The target was a response regulator transcription factor from Anaerolineae, possibly a single domain of it.

Target sequence: MQLQIAFETKQQSPLSSREWDILLLLAEDYSNAQIARHLVISQHTVKVHLRHIFEKLEAQSRLGVVLLALRRGWLTLV

Starting nanobody, numbered sequentially along the chain: DVQLVESGGGLVQPGGSLRLSCAASESIFGIALMAWYRQGPGEQRELVAVIYIDGRTVYADSVKGRFTISRDNAKNMVYLLMSNLRPEDTAVYYCNRGGYGPWGQGTQVTVSS

This is the structural model for those sequences.
């Protein structure tokens, strides 16, 4: 089973564009180190972005963020 | 936020080819993924192809083997090369950064004999 990005036009993502990038990489099971390497930022910066994502989405974990994105229709399982 | 403009659409016969272009207003180097979507008449927008920051690509089953997505970071361009086009490929095509933000006007592709 592979997650594919499917976005219905529901607007209202509270995430910034960088936070959106990180969400998409989380959904592909990238580690913080992999995210940092690909986006050319520090792991500390990745953790800061994750904290903001958790706050904005009221999520408690990486899994929680992905599950919320699925519920909101930002991601679709394929 | 990056502005994206689609172009390259047109009228083409079945079996024909087109290359769509997506011009970005800023560098796309650090963008996690870029994608092409399409929306046919009376249909919902659907994902067509994705290219990730690491170069991996993913395609909808309906276009596998016929469409190729690519990116040129130096030119801030994303392309969709469409080959062996069929009437069911008729749609407005949009590029987007994984469904984020506002959608552009798109570019119309019409496949008709």
């Amino acid at each position: 089973m592979q997650l594919q990005i499917a976005f219905e036009t529901k607007q209202q993502s509270p995430l910034s564009s960088r936070e959106w990038d990180i969400l998409l990489l989380l959904a592909e099971d990238y580690s913080n180190a992999q995210i940092a390497r690909h986006l050319v930022i520090s792991q500390h910066t990745v953790k800061v972005h994750l904290r903001h994502i958790f706050e904005k989405l009221e999520a408690q974990s990486r899994l929680g963020v992905v599950l919320l994105a699925l519920r909101r229709g930002w991601l679709t399982l394929v | 936020d990056v502005q994206l403009v689609e172009s390259g659409g047109g009228l083409v016969q079945p079996g024909g080819s087109l290359r769509l272009s997506c011009a970005a207003s800023e560098s796309i180097f650090g963008i996690a993924l870029m994608a092409w979507y399409r929306q046919g008449p009376g249909e919902q927008r659907e994902l067509v192809a994705v290219i990730y920051i690491d170069g991996r690509t993913v395609y909808a089953d309906s276009v596998k083997g016929r469409f190729t997505i690519s990116r040129d970071n130096a030119k801030n361009m994303v392309y969709l090369l469409m080959s062996n086009l069929r009437p069911e490929d008729t749609a407005v095509y949009y590029c987007n950064r994984g469904g984020y933000g506002p959608w552009g006007q798109g570019t119309q592709v019409t496949v008709s004999s």

Every structure and binding outcome here came from prediction, and nothing was measured.

## Candidate 1: position 53

Histidine in place of the binder's Ile53, in CDR2, was predicted to weaken binding. Neither this candidate nor the starting design could be placed reliably on the target, so no contact explained the difference. Ile53 stayed.

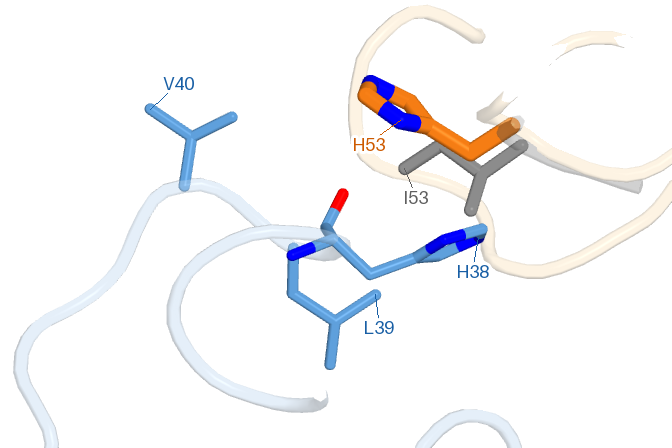
Histidine in place of Ile53 near target His38, Leu39 and Val40, with the old side chain gray, the new one orange and the target blue. In every panel, a dashed line is a polar contact in that particular model; only those that persist from model to model count as bonds in the text.

## Candidate 2: positions 30 and 50

Asparagine in place of Gly30 in CDR1, with alanine in place of Val50 in CDR2, was predicted to strengthen binding. A credible complex now emerged, in which Asn30 made a backbone hydrogen bond to target Arg18 and rested against target Leu39. Ala50 had no consistent contact, but neither mutation was tested alone, so neither could take the credit. This became the best design so far.

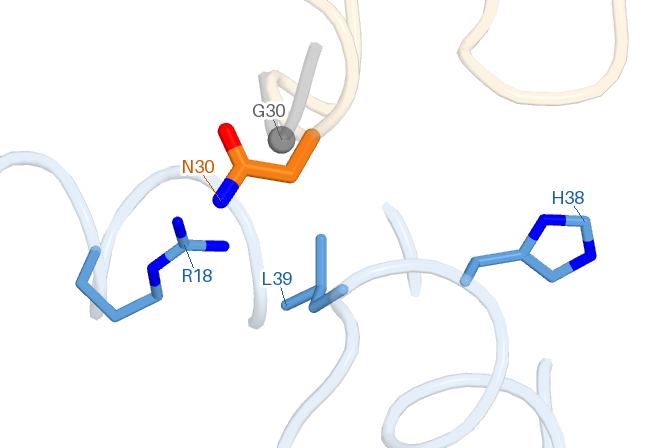
Asparagine in place of Gly30, with target Arg18, His38 and Leu39.

## Candidate 3: position 98

With aspartate in place of Gly98 in CDR3, the nanobody was predicted to bind much more weakly. The glycine backbone had hydrogen-bonded to target Trp20, whereas the mutant had no dependable placement. A side chain may have crowded this spot, and a negative charge near target Asp21 could have added repulsion. Gly98 was kept.

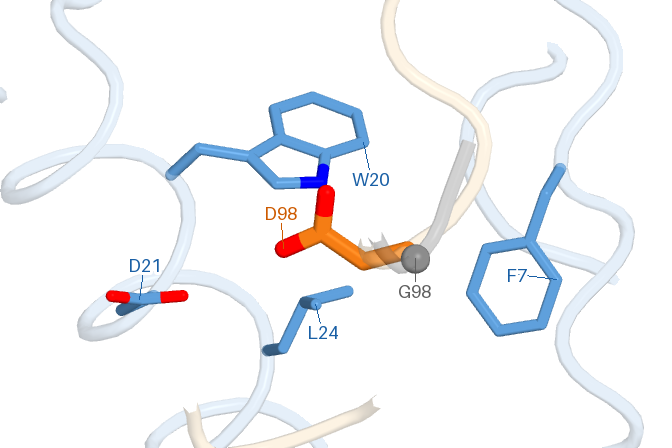
Aspartate in place of Gly98, overlaid on the earlier pose, with target Phe7, Trp20, Asp21 and Leu24.

## Candidate 4: position 56

Tyrosine in place of Arg56 in CDR2 was predicted to weaken binding sharply. Arginine had formed a salt bridge with target Glu28, which neutral tyrosine could not reproduce, and the binding geometry became uncertain. The charge pair was probably an important anchor, and Arg56 remained.

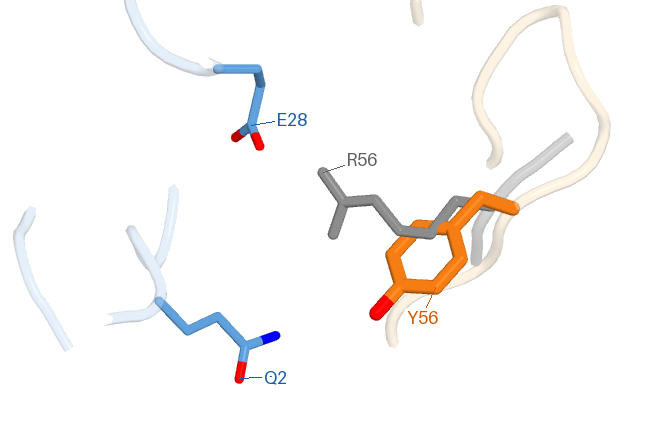
Tyrosine in place of Arg56, overlaid on the earlier pose, with target Gln2 and Glu28.

## Candidate 5: position 33

Phenylalanine in place of Leu33 in CDR1 gave weaker predicted binding. Leucine had touched both Ile5 and Leu24 of the target, but the ring reached only Leu24, and the binder's Ala32 lost its backbone hydrogen bond to target Asp21. The different shape may have shifted the loop. The mutation was dropped.

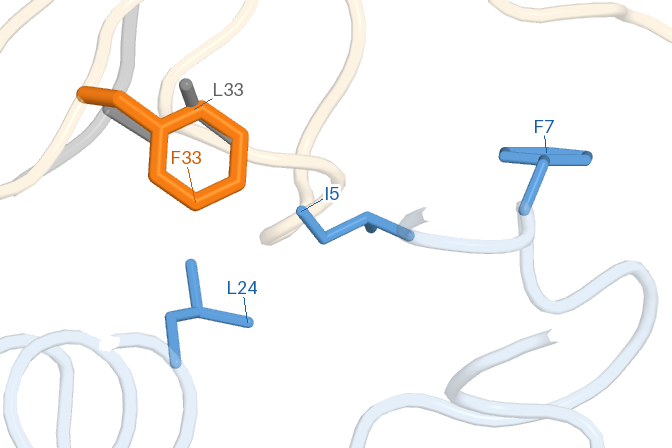
Phenylalanine in place of Leu33, with target Ile5, Phe7 and Leu24.

## Candidate 6: position 31

The candidate with glutamine in place of Ile31 in CDR1 was predicted to bind far more weakly. Isoleucine had only grazed target Asp21, yet without it no convincing complex formed. So light a contact did not explain the loss, though the hydrophobic side chain may have supported the loop's shape. Ile31 stayed.

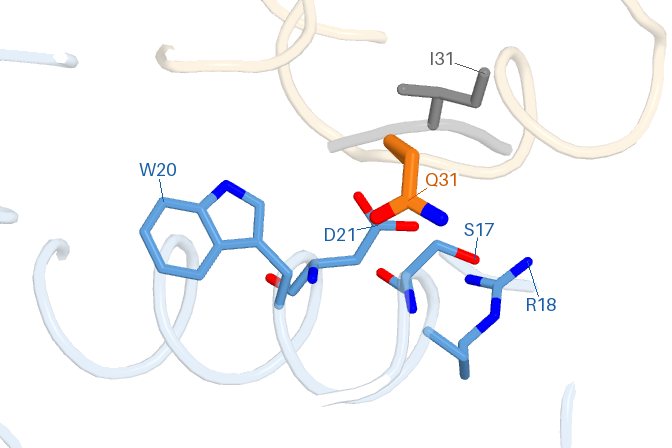
Glutamine in place of Ile31, overlaid on the earlier pose, with target Ser17, Arg18, Trp20 and Asp21.

## Candidate 7: position 100

Histidine in place of Tyr100 in CDR3 was predicted to tighten binding. Tyrosine had hydrogen-bonded to the target backbone at Leu15 and Ser17. Histidine kept the Leu15 bond and still lay against Ser17 and Trp20.

Elsewhere, the binder's Leu47 gained a backbone-to-backbone hydrogen bond with target Phe7, Ala32 met target Leu24, and Arg97 took over from Gly98 in bonding to target Trp20. The smaller ring perhaps let the whole nanobody settle better. His100 was carried forward.

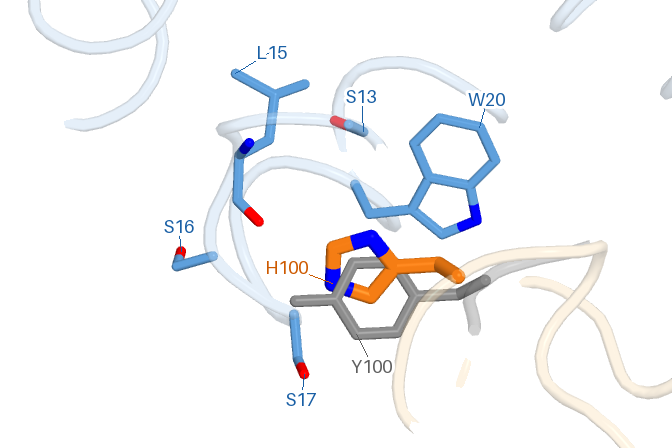
Histidine in place of Tyr100, with target Leu15, Ser16, Ser17 and Trp20.

## Candidate 8: position 33

Predicted binding fell steeply with tryptophan in place of Leu33. Leucine had by now been touching only target Ile5, and tryptophan added Gln4 and Leu24. However, the binder's Leu47 lost its packing and backbone bond with target Phe7, and the bond to target Trp20 reverted from Arg97 to Gly98. The bulky ring apparently won local contact at the expense of the wider fit, and Leu33 was retained.

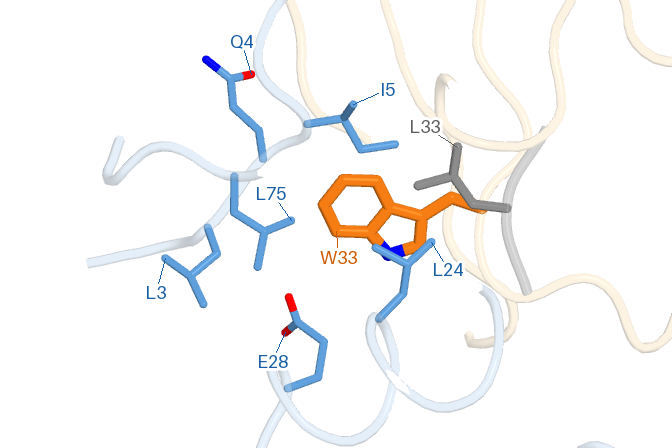
Tryptophan in place of Leu33, with target Gln4, Ile5 and Leu24.

## Candidate 9: position 53

Leucine in place of Ile53 was predicted to bind more weakly. Both isomers leaned on target His38, so the contacts offered no explanation. With histidine also having fared worse, isoleucine's particular branching may have mattered, and it was kept.

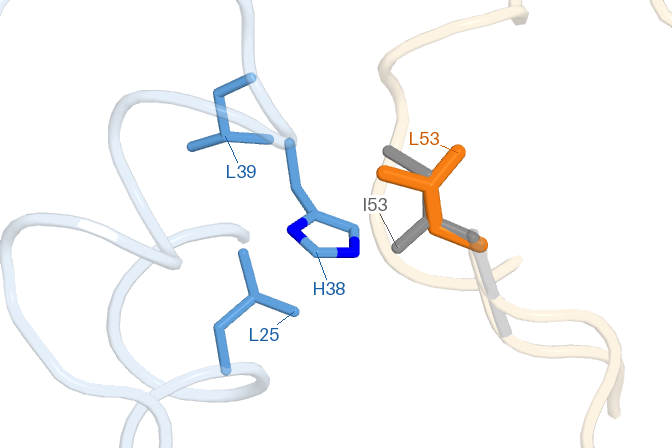
Leucine in place of Ile53, with target Leu25, His38 and Leu39.

## Candidate 10: position 54

Leucine in place of Asp54 in CDR2 was predicted to strengthen binding. Aspartate had hydrogen-bonded to target Tyr30, while leucine nestled against both Tyr30 and His38, suggesting that these rings preferred a nonpolar partner. The binder also gained hydrogen bonds from Arg56 to the target's Leu3 backbone and from His100 to target Ser13. This was the new best design so far.

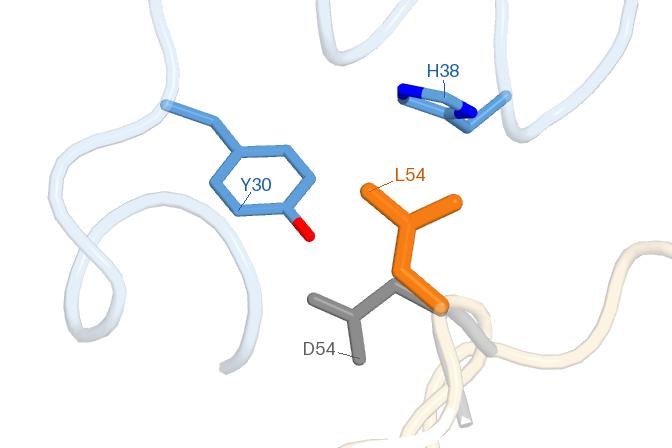
Leucine in place of Asp54, with target Tyr30 and His38.

## Candidate 11: positions 30 and 100

Tryptophan in place of both Asn30 and His100 was predicted to weaken binding greatly. Asn30 had engaged target Arg18 and Leu39, and His100 had bonded to target Ser13 and Leu15. The double mutant found no reliable position. Either large ring might have been too bulky, and neither was adopted.

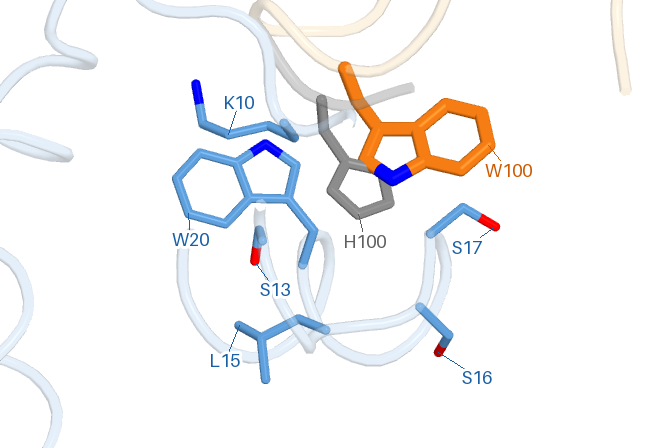
Tryptophan in place of His100, with target Ser13, Leu15, Ser17 and Trp20.

## Candidate 12: positions 54 and 100

With glycine in place of both Leu54 and His100, the design was predicted to bind more weakly. Gly54 only brushed target Tyr30 and His38, and Gly100 kept none of histidine's contacts. The binder's Arg97 also lost its bond to target Trp20. New packing by binder Leu33 and Ile53 apparently did not compensate, although each glycine's share of the loss was unknown. Both were discarded.

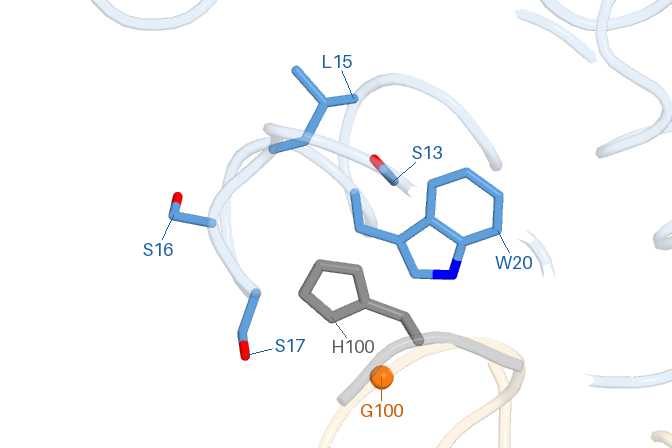
Glycine in place of His100, with target Ser13, Leu15, Ser17 and Trp20.

## Candidate 13: position 98

Asparagine in place of Gly98 was predicted to weaken binding. Both residues only skimmed target Trp20, but the surroundings shifted. The binder's Arg97 lost its bond to Trp20, and its Tyr37 and Arg45 left target Thr9, while Val58 and Ala60 met target Phe7. Because a neutral side chain had now also done worse, this position probably needed glycine's small size or flexibility. Gly98 stayed.

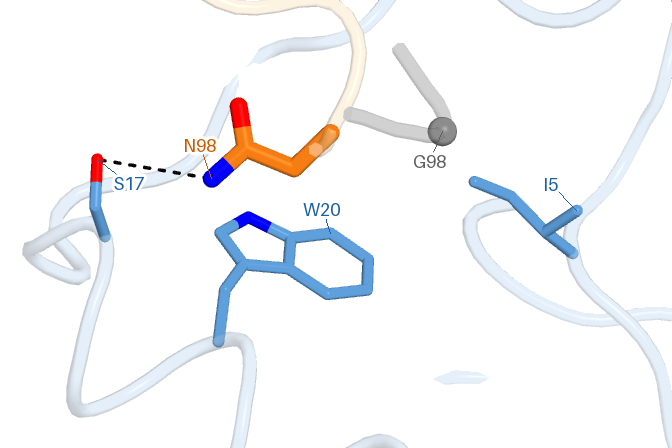
Asparagine in place of Gly98, with target Ile5, Ser17 and Trp20.

## Candidate 14: positions 59 and 99

Lysine in place of Tyr59 in CDR2, together with proline in place of Gly99 in CDR3, was predicted to bind more tightly. Tyr59 had made no lasting contact, and Lys59 only grazed target Phe7. Gly99 had just reached target Gln12, whereas proline sat against Thr9 and Trp20.

The binder's Val58 and Ala60 gained packing with target Phe7, while Tyr37 and Arg45 lost it with Thr9. Proline may have filled space or stiffened the loop, but its effect could not be separated from lysine's. Both mutations went forward.

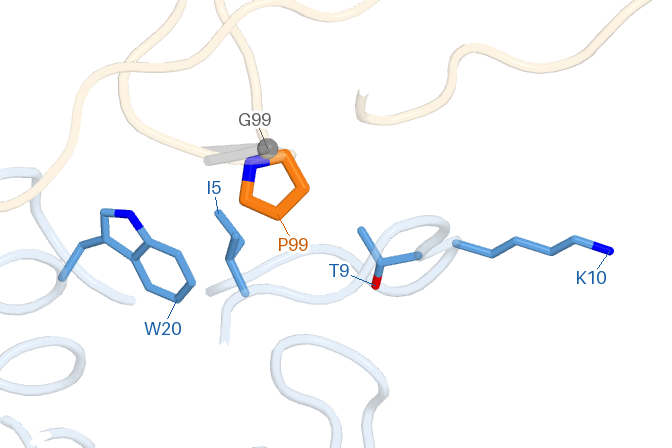
Proline in place of Gly99, with target Ile5, Thr9, Lys10 and Trp20.

## Candidate 15: position 54

Weaker binding was predicted for tyrosine in place of Leu54. Tyrosine kept the contact with target Tyr30, reached Leu25 and hydrogen-bonded to Glu28, but gave up His38. Spanning Tyr30 and His38 with a compact nonpolar group may have been worth more than these additions. Leu54 remained.

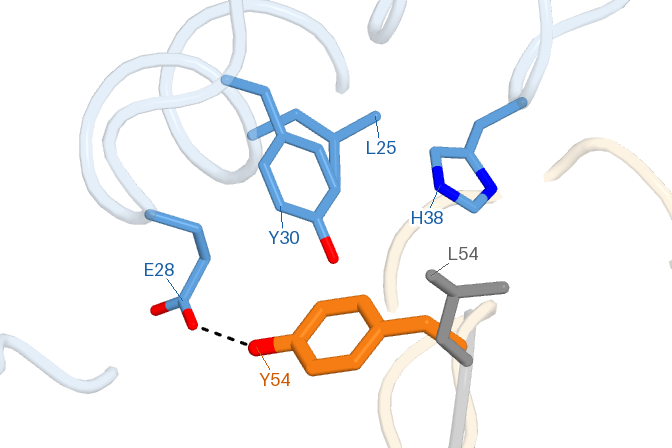
Tyrosine in place of Leu54, with target Leu25, Glu28, Tyr30 and His38.

## Candidate 16: position 29

Serine in place of Phe29 in CDR1 left predicted binding about the same. The ring had rested on target Val40, while serine made only glancing contact with His38. The Val40 contact therefore seemed dispensable, but with nothing gained, Phe29 was kept.

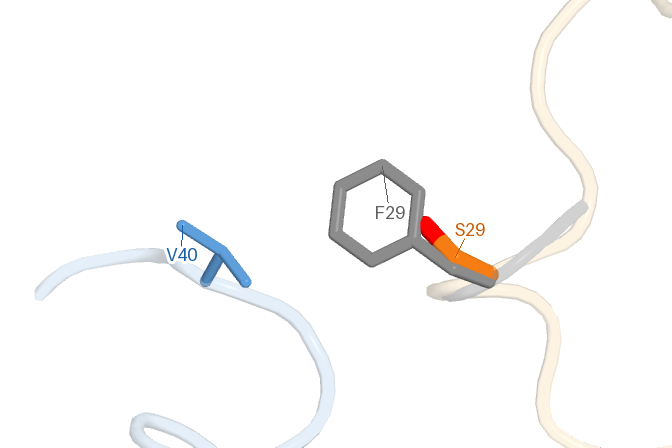
Serine in place of Phe29, with target Val40.

## Candidate 17: position 99

Asparagine in place of Pro99 was predicted to strengthen binding. It gave up proline's contact with target Trp20, stayed against Thr9, and added hydrogen bonds to Gln12 and the Lys10 backbone. An amide, able to both donate and accept hydrogen bonds, plausibly suited this polar target loop.

The binder's Tyr37 and Arg45 also returned to target Thr9, although Leu33 lost target Leu24, Val58 lost Phe7, and His100 lost a bond to the Gln11 backbone. This became the best design so far.

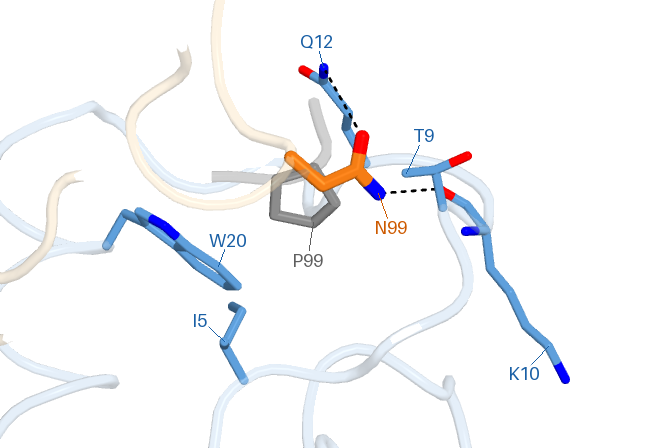
Asparagine in place of Pro99, with target Thr9, Lys10, Gln12 and Trp20.

## Candidate 18: positions 30 and 33

The candidate with tryptophan in place of Asn30 and valine in place of Leu33 was predicted to bind much more weakly. Trp30 preserved the contacts with target Arg18 and Leu39, while the shorter Val33 touched target Leu24 instead of Ile5. The binder's Ala60 lost target Phe7, and Asn99 lost its bond to Gln12. Both mutations fell at positions where changes had accompanied earlier losses, so neither could be singled out. They were not kept.

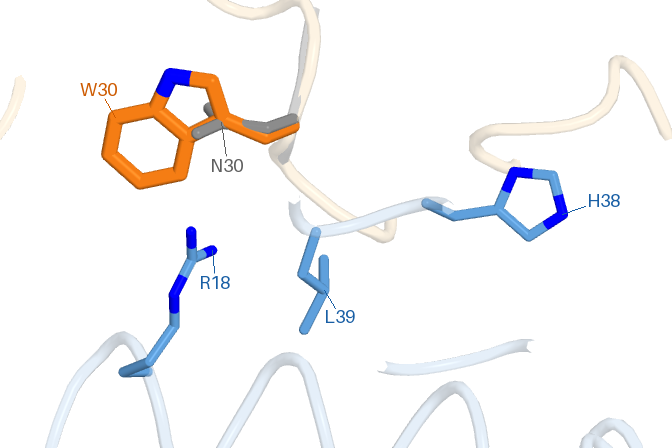
Tryptophan in place of Asn30, with target Arg18, His38 and Leu39.

## Candidate 19: positions 52 and 101

Tryptophan in place of Tyr52 in CDR2, with histidine in place of Gly101 in CDR3, was predicted to weaken binding substantially. Trp52 still touched target Glu28 but lacked tyrosine's hydrogen bond to the Ile5 backbone. His101 bonded to target Ser17, replacing glycine's backbone bond to Gln12. The binder's Arg56 also lost its bond to target Leu3, and Asn99 its bonds to Lys10 and Gln12. Either larger residue could have disturbed this network, and both were rejected.

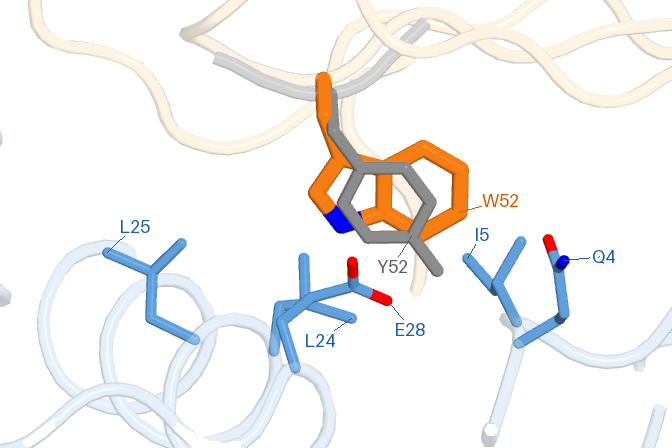
Tryptophan in place of Tyr52, with target Gln4, Ile5, Leu24 and Glu28.

## The final design

Candidate 17 was the best overall, carrying Asn30, Ala50, Leu54, Lys59, Asn99 and His100. It had a confidently modelled interface and was predicted to bind far more tightly than the starting design.

Final sequence: DVQLVESGGGLVQPGGSLRLSCAASESIFNIALMAWYRQGPGEQRELVAAIYILGRTVKADSVKGRFTISRDNAKNMVYLLMSNLRPEDTAVYYCNRGNHGPWGQGTQVTVSS

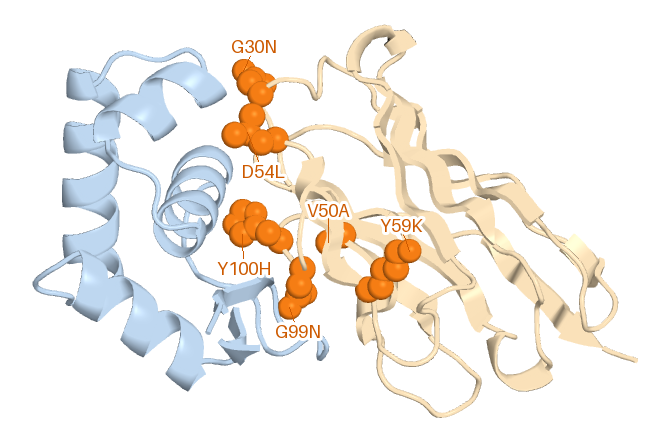
The final complex, with the target pale blue, the binder pale orange and side chains differing from the start as orange spheres.

## What the predictions favored

Along the target's N-terminal stretch, the predictions favored hydrogen bonds to exposed backbone: binder Arg56 to Leu3, Tyr52 to Ile5, Leu47 to Phe7 and Asn99 to Lys10. Framework residues Tyr37, Arg45 and Trp103 surrounded target Thr9.

On the helical face, they favored arginine at binder positions 56 and 97, opposite target Glu28 and Asp21, though only Arg56 was tested. Medium-sized aliphatic residues did best at the nonpolar sites, with Leu33 against target Ile5, Ile53 against His38, and Leu54 across Tyr30 and His38. In CDR1, Asn30 and Ala32 supplied backbone bonds to target Arg18 and Asp21, and Ile31 was worth keeping despite its light contact. CDR3 did best with glycine at 98, a small amide at 99 and histidine at 100, beside target Ser17 and Trp20.

The predictions disfavored losing the charge at 56, adding a side chain at 98, and placing aromatic rings at 33 or 54. Every candidate that introduced tryptophan was predicted to bind far more weakly, although most carried a second mutation. Extra local contacts tended not to pay when the target's N-terminal stretch lost its partners.